# Fitting a nanobody to a helix-turn-helix protein

How can one binder surface suit a site that mixes oily side chains with charges of both signs? The target, a phBC6A51 family helix-turn-helix protein from Bacillaceae, presents leucines, alanines and tyrosines alongside lysines and a glutamate. A nanobody must cover the nonpolar patches while leaving polar groups with partners or access to water.

Target sequence: MAEITLSELKARLSADQLRAAELLVANDYAGKAKKSYQEISDELGMSVRTLYNWRQEPDFIRYCAWISETKLDAF

Starting nanobody: QVQLVESGGGLVQAGGSLRLSCAASGSISNFLIVGWYRQAPGKQRELVAVIISGTRTNYADSVEGRSTISSDNAKNTVYLQLSSLKPEDTAVYYCNAEVPPALVDDDEYNYWGQGTQVTVSS

Predicted structure:
Amino acid sequence: MAEITLSELKARLSADQLRAAELLVANDYAGKAKKSYQEISDELGMSVRTLYNWRQEPDFIRYCAWISETKLDAF
Amino acid sequence: QVQLVESGGGLVQAGGSLRLSCAASGSISNFLIVGWYRQAPGKQRELVAVIISGTRTNYADSVEGRSTISSDNAKNTVYLQLSSLKPEDTAVYYCNAEVPPALVDDDEYNYWGQGTQVTVSS
Repeated sequence: MAEITLSELKARLSADQLRAAELLVANDYAGKAKKSYQEISDELGMSVRTLYNWRQEPDFIRYCAWISETKLDAF
Repeated sequence: QVQLVESGGGLVQAGGSLRLSCAASGSISNFLIVGWYRQAPGKQRELVAVIISGTRTNYADSVEGRSTISSDNAKNTVYLQLSSLKPEDTAVYYCNAEVPPALVDDDEYNYWGQGTQVTVSS
């Protein structure tokens, strides 16, 4: 068994991490209207270094992948 | 739980215009992403346009310059305005909405409408 549930994964992440992941994934759809990591971190009230560090954490990566895959696999 | 209902499709001559509507059963103010997709017979579904957090928009190359996605929070509706329609725009158009997954308890955060047919005659 390699997969956990979405609810279990959300429970391993902070509210700020969940919001950050959601904004980062949504940003990937924005094309030329993409925000920089600095702009996203400012919106979240944290340092851009924090976002870069989270992009290396396995549970954060997995949550981002989950959100991205579900939207791509819809239908 | 959110329900989405598309409308505004129909038969139109090439060069014409249509406005498609995606009406939500509840508030759209917390929608993270709303996208319009289309699928023509025998083709894969493709992304046409997105609106992110009700503000930022992006379009497929095939409709850029001929389409506008917008939202109206008071009516809980997202619109896709299509102009200069071509026969190759013939397809079923679907709206898709995603709420932030952190805001839902039951792991359902991505919703599809049932589609509206657009047919462009030459």

All structures and outcomes here are computed, with binding effects predicted from modelled interfaces rather than measured. Numbering runs sequentially along each chain, not by an antibody scheme. Each candidate makes two replacements in the running best nanobody, and both are dropped unless predicted binding improves.

## 1. Positions 32 and 101

In the binder, CDR1's Leu32 rests on target Glu22 and Ala26, while CDR3's Pro101 touches target Glu22 and Ile67 and hydrogen-bonds through its backbone to Lys10. Is Leu32Tyr with Pro101Lys predicted to be neutral for binding?

No, it is strongly detrimental in the model, which finds no reliable pose. Either longer side chain may crowd the area around Glu22, and losing proline may loosen the loop.

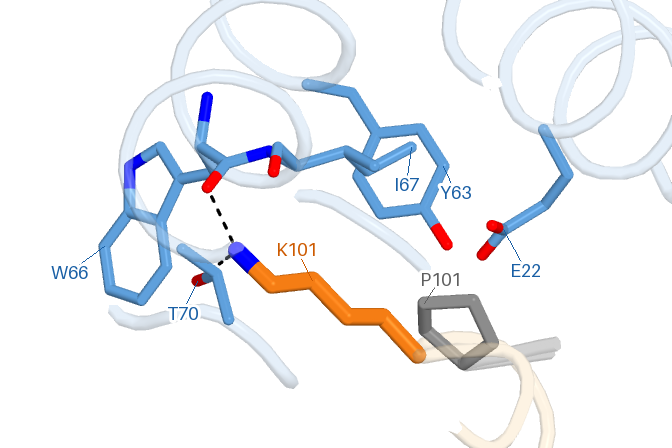
Pro101Lys near target Glu22 and Ile67, with the old side chain gray, the new one orange and target residues blue. Here and below, any dashes link polar atoms that lie close in one sampled model; the description keeps to bonds found in a majority of the models.

## 2. Positions 33 and 52

Binder Ile33 in CDR1 and Ile52 in CDR2 both lie against target Ala26 and Tyr29; the first also reaches Lys71, the second Ala30. What are Ile33Val and Ile52Ala likely to do to binding?

Likely diminish it greatly. The complex cannot be modelled with confidence. Both replacements remove carbon from the same nonpolar patch, plausibly leaving a gap.

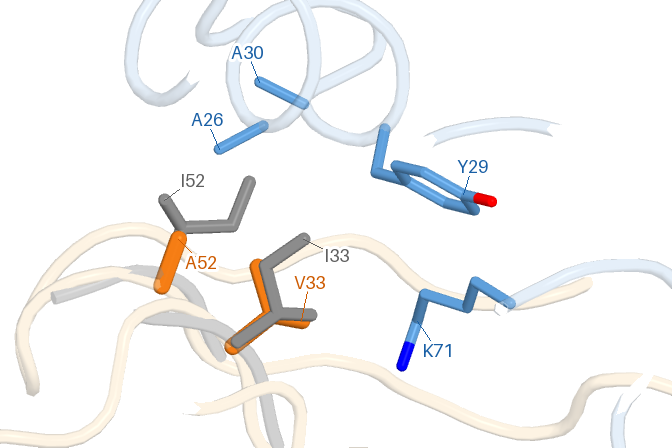
Ile33Val and Ile52Ala, overlaid on the earlier pose, near target Ala26, Tyr29 and Ala30.

## 3. Positions 57 and 100

Binder Thr57 in CDR2 only grazes target Ala30 and Ala33, and Pro100 in CDR3 just brushes target Glu22. Is predicted binding enhanced by Thr57Glu with Pro100Glu?

No, it is sharply diminished, and no dependable pose emerges. A carboxylate at 100 could repel Glu22, though lost loop stiffness or the new charge at 57 could also matter.

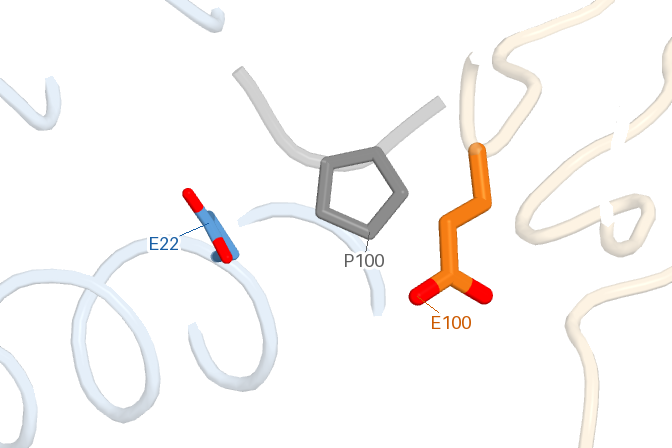
Pro100Glu, overlaid on the earlier pose, beside target Glu22.

## 4. Positions 56 and 58

In CDR2, binder Arg56 hydrogen-bonds to target Asn27 and the Ala33 backbone, and lies against Ala33 and the like-charged Lys35. Binder Asn58 bonds to the target's Tyr29 backbone and touches Ala30. Are Arg56Leu and Asn58Glu expected to be neutral?

No, they are predicted to be very harmful, leaving the placement uncertain. Neither leucine nor charged glutamate has a side-chain hydrogen-bond donor, so the target's carbonyls probably lose their partners.

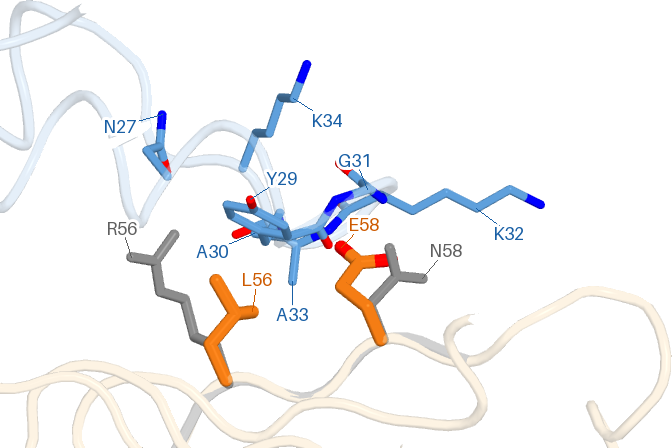
Arg56Leu and Asn58Glu, overlaid on the earlier pose, near target Asn27, Tyr29 and Ala33.

## 5. Positions 96 and 102

In CDR3, binder Asn96 has no lasting target contact, while Ala102 touches target Leu18 and bonds through its backbone to Glu22. What are Asn96Gln and Ala102Ser likely to do to binding?

Likely enhance it, and this candidate becomes the running best. Ser102 keeps both contacts and adds a side-chain hydrogen bond to Glu22, while Gln96 stays off the target. A small hydroxyl that satisfies a carboxylate is a plausible explanation, although neither replacement is tested alone.

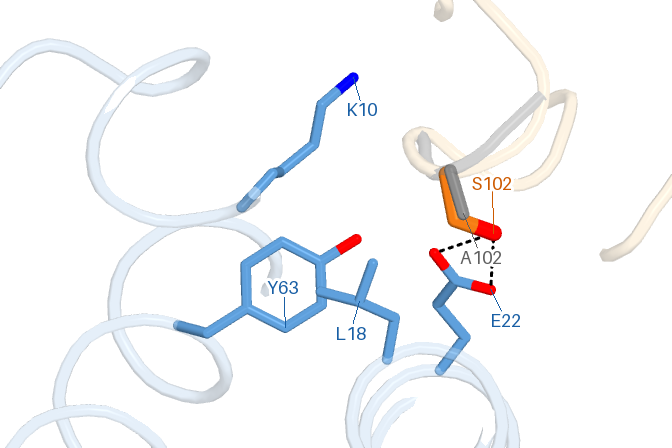
Ala102Ser near target Leu18 and Glu22.

## 6. Positions 55 and 98

Binder Thr55 in CDR2 makes no consistent contact, and Glu98 in CDR3 forms a salt bridge with target Lys71. Is modelled binding enhanced by Thr55Ser with Glu98Thr?

Yes, it is enhanced, and both are carried forward. Ser55 remains out of contact, and Thr98 gives up the bridge and only skims target Ile67. Elsewhere, binder Pro100 settles against target Glu22, the Ser102 backbone bonds to target Tyr63, and binder Asn110 bonds to target Thr70. A shorter residue at 98 may let CDR3 seat better.

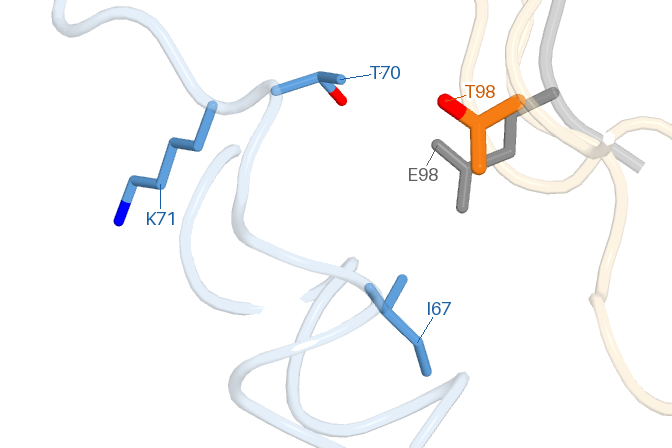
Glu98Thr near target Ile67, Thr70 and Lys71.

## 7. Positions 58 and 98

Binder Asn58 still bonds to the target's Tyr29 backbone and touches Ala30, while Thr98 lightly meets target Ile67. Is Asn58Leu with Thr98Gln neutral in the prediction?

No, it is severely detrimental, with no trustworthy pose. Leucine resembles asparagine in size but cannot make its hydrogen bond, and glutamine restores a length at 98 that may hinder CDR3.

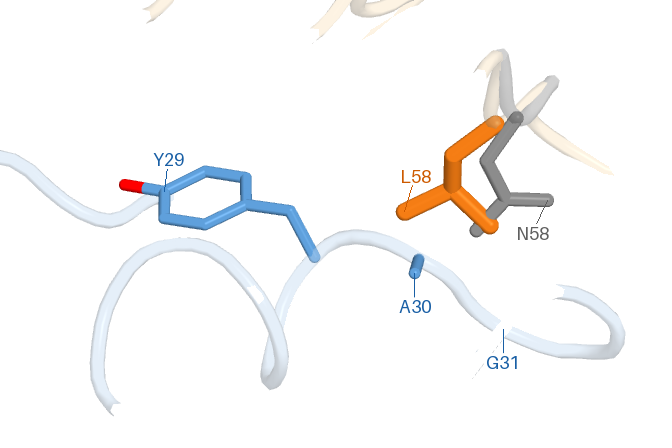
Asn58Leu, overlaid on the earlier pose, near target Tyr29 and Ala30.

## 8. Positions 101 and 110

Binder Pro101 now nestles against target Glu22, Tyr63 and Ile67, its backbone bonded to Lys10. Further along CDR3, Asn110 bonds to target Thr70. What are Pro101Val and Asn110Tyr likely to do to binding?

Likely weaken it considerably. Val101 touches Lys10, Glu22 and Tyr63 but leaves Ile67, and its backbone bond switches to Glu22. Tyr110 merely rests on Thr70. Binder Pro100 loses its contact and Ser102 loses two hydrogen bonds, suggesting that proline at 101 holds its neighbours in position.

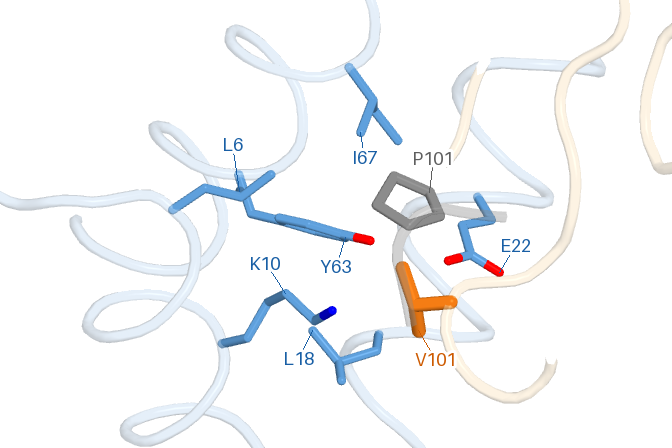
Pro101Val among target Lys10, Glu22, Tyr63 and Ile67.

## 9. Positions 100 and 110

Binder Pro100 lies against target Glu22, and binder Asn110 bonds to target Thr70. Is predicted binding enhanced by Pro100Tyr with Asn110Ala?

No, it is diminished. Tyr100 still touches Glu22, Ala110 meets Thr70 without a hydrogen bond, and binder Val50 slips off target Tyr29. The aromatic ring gains no new partner and may cost the loop rigidity, but the contacts do not single out a cause.

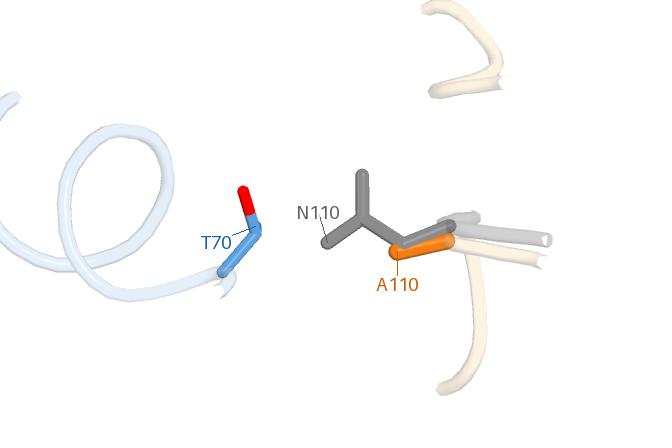
Asn110Ala beside target Thr70.

## 10. Positions 100 and 102

Binder Pro100 touches target Glu22. Binder Ser102 rests on target Leu18, bonding to Glu22 through side chain and backbone and to Tyr63 through backbone alone. Are Pro100Arg and Ser102Glu expected to be neutral?

No, they are predicted to be detrimental. Arg100 forms a salt bridge with Glu22 but also presses against target Arg19. Glu102 puts negative charge beside Glu22, keeping Leu18 and the backbone bond to Glu22 but losing the other two bonds. Binder Pro101 also leaves Tyr63. The repulsions plausibly outweigh the bridge.

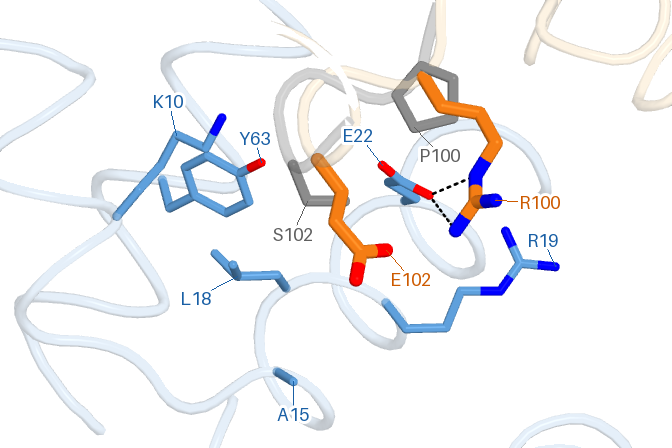
Pro100Arg and Ser102Glu near target Leu18, Arg19 and Glu22.

## 11. Positions 52 and 56

Binder Ile52 covers target Ala26, Tyr29 and Ala30, while Arg56 bonds to target Asn27 and the Ala33 backbone near Lys35. What are Ile52Gln and Arg56Leu likely to do to binding?

Likely reduce it drastically, with no convincing arrangement of the two proteins. The pair seems to invert what this surface needs, putting an amide on the oily patch and a hydrocarbon beside hydrogen-bond acceptors.

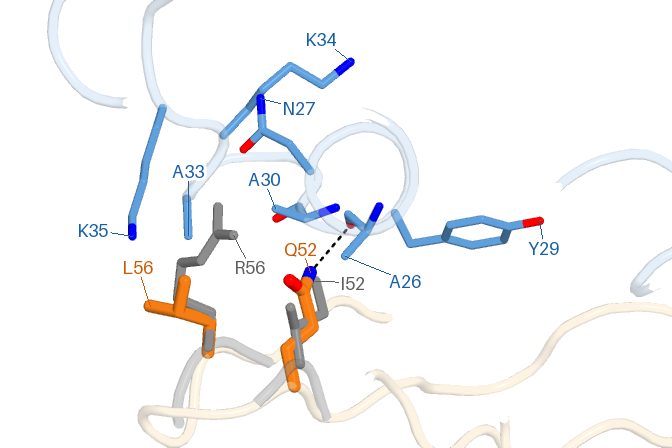
Ile52Gln and Arg56Leu near target Ala26, Asn27, Tyr29 and Ala33.

## 12. Positions 101 and 110

Binder Pro101 contacts target Glu22, Tyr63 and Ile67 and bonds to Lys10, while Asn110 bonds to target Thr70. Is modelled binding enhanced by Pro101Leu with Asn110Asp?

No, it is greatly diminished. Leu101 lies on target Leu6 and Tyr63, with backbone bonds to Lys10 and Glu22, while Asp110 scarcely reaches target Thr70 and Lys71. As with valine at 101, the Ile67 contact and binder Ser102's side-chain bond disappear. Hydrophobicity alone apparently cannot replace proline's shape.

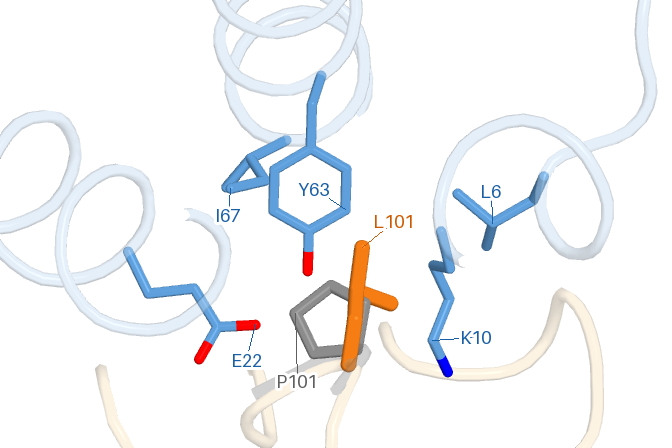
Pro101Leu near target Leu6, Lys10, Glu22 and Tyr63.

## 13. Positions 96 and 102

Binder Gln96 has no regular partner, and Ser102 touches target Leu18 and bonds to Glu22 and Tyr63. Is restoring asparagine with Gln96Asn, together with Ser102Phe, predicted to be neutral?

No, the predicted harm is large. Asn96 picks up target Leu72. Phe102 lies on Leu18 and Glu22, but of serine's hydrogen bonds only the backbone one to Glu22 survives. Binder Asn110 also loses its bond to target Thr70. The ring is probably too bulky, and it has no hydroxyl to offer.

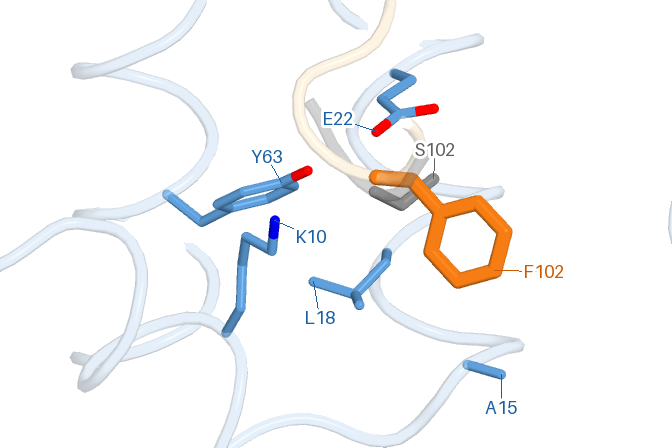
Ser102Phe near target Leu18, Glu22 and Tyr63.

## 14. Positions 58 and 110

Binder Asn58 bonds to the target's Tyr29 backbone beside Ala30, and binder Asn110 bonds to target Thr70. What are Asn58Tyr and Asn110Gln likely to do to binding?

Likely lower it steeply, and the pose becomes unreliable. This happens with every replacement of Asn58, hinting that its short amide fits the target backbone closely, though each comes with a second change.

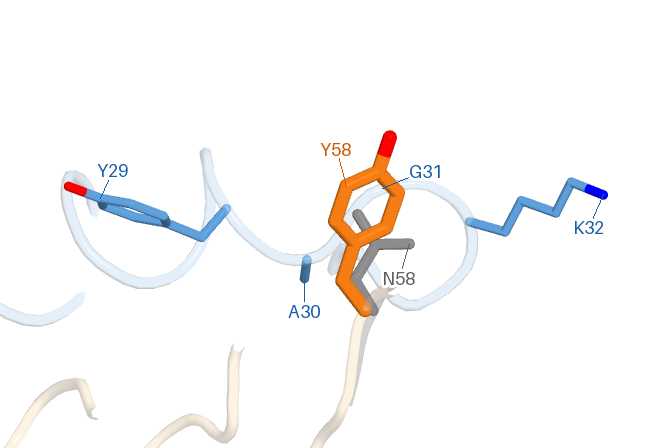
Asn58Tyr near target Tyr29, Ala30 and Gly31.

## 15. Positions 56 and 106

Binder Arg56 bonds to target Asn27 and the Ala33 backbone, close to Lys35, while Asp106 in CDR3 has no stable contact. Is predicted binding enhanced by Arg56Val with Asp106Glu?

No, it is diminished. Val56 touches only target Ala30, and Glu106 finds no partner. Arginine's reach and hydrogen bonds appear to be worth more than any relief from repulsion by Lys35.

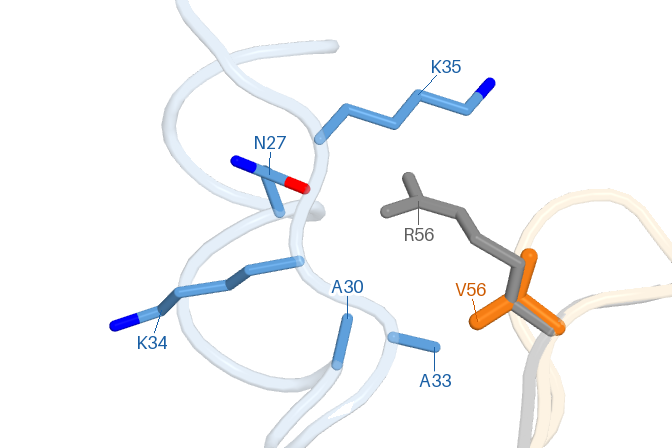
Arg56Val near target Asn27, Ala30, Ala33 and Lys35.

## 16. Positions 50 and 98

Binder Val50 in CDR2 sits against target Tyr29, and Thr98 only brushes target Ile67. Are Val50Leu and Thr98Tyr neutral in the model?

No, they are detrimental. Leu50 adds target Phe75, and Tyr98 spreads over target Ile67, Thr70 and Leu72. However, binder framework residue Leu47 leaves Tyr29, and Asn110 loses its bond to Thr70. The added bulk may displace neighbours instead of filling empty space.

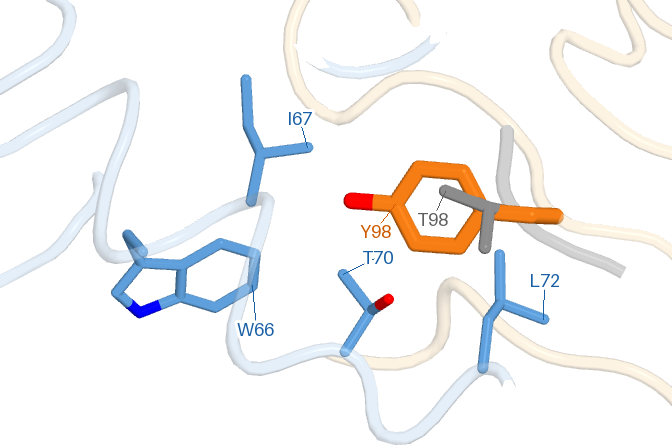
Thr98Tyr near target Ile67, Thr70 and Leu72.

## 17. Positions 33 and 110

Binder Ile33 now touches just target Ala26 and Tyr29, and Asn110 bonds to target Thr70. What are Ile33Met and Asn110Val likely to do to binding?

Likely enhance it, and both are kept. Met33 holds both contacts and extends to target Lys71, while Val110 only grazes Thr70. Binder Val50 leaves Tyr29, but binder Asp107 now touches target Leu6 and bonds to Ser7. Methionine's flexible reach may help, though credit cannot be divided. The hydrogen bond at 110 appears dispensable.

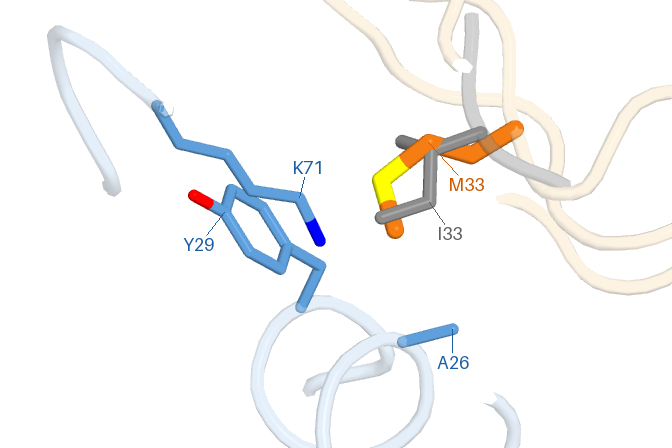
Ile33Met near target Ala26, Tyr29 and Lys71.

## What does this target want from a binder?

Candidate 17 is the overall best, carrying Ile33Met, Thr55Ser, Asn96Gln, Glu98Thr, Ala102Ser and Asn110Val. Its interface is modelled with confidence, and it is predicted to bind far better than the start.

Final nanobody: QVQLVESGGGLVQAGGSLRLSCAASGSISNFLMVGWYRQAPGKQRELVAVIISGSRTNYADSVEGRSTISSDNAKNTVYLQLSSLKPEDTAVYYCQATVPPSLVDDDEYVYWGQGTQVTVSS

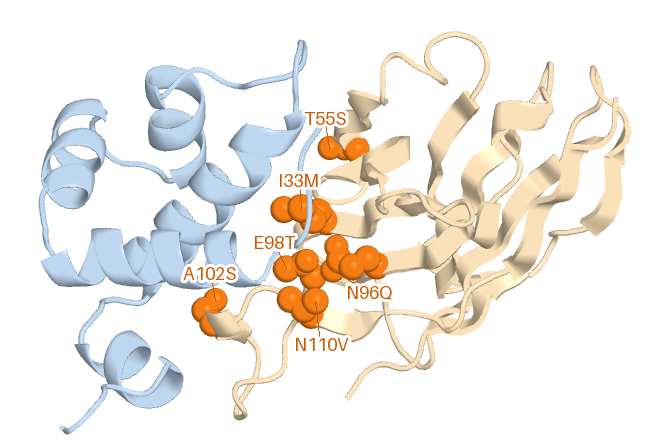
The final complex, with the target pale blue, the binder pale orange and side chains that differ from the start shown as orange spheres.

The predictions favor substantial aliphatic side chains at binder positions 32, 33 and 52, covering the target patch around Ala26 and Tyr29. Beside it they favor hydrogen-bond donors, Arg56 and Asn58, facing target Asn27 and backbone carbonyls.

In CDR3 they favor prolines at 100 and 101, a small hydroxyl at 102 for target Glu22, and a compact residue at 98. The backbones of binder Pro101 and Val104 hold target Lys10, while binder Asp107 and Tyr109 engage target Leu6, Ser7 and Thr70. Framework residues, including Arg45, Leu47 and Trp112, cover the target's tail from Leu72 to Phe75.

With the caution that replacements are only tested in pairs, the predictions argue against negative charge near target Glu22, shrunken or polar side chains on the oily patch, and aromatic bulk at binder positions 98, 100 and 102. An extra contact or salt bridge seems to count for little when it unsettles the loop around it.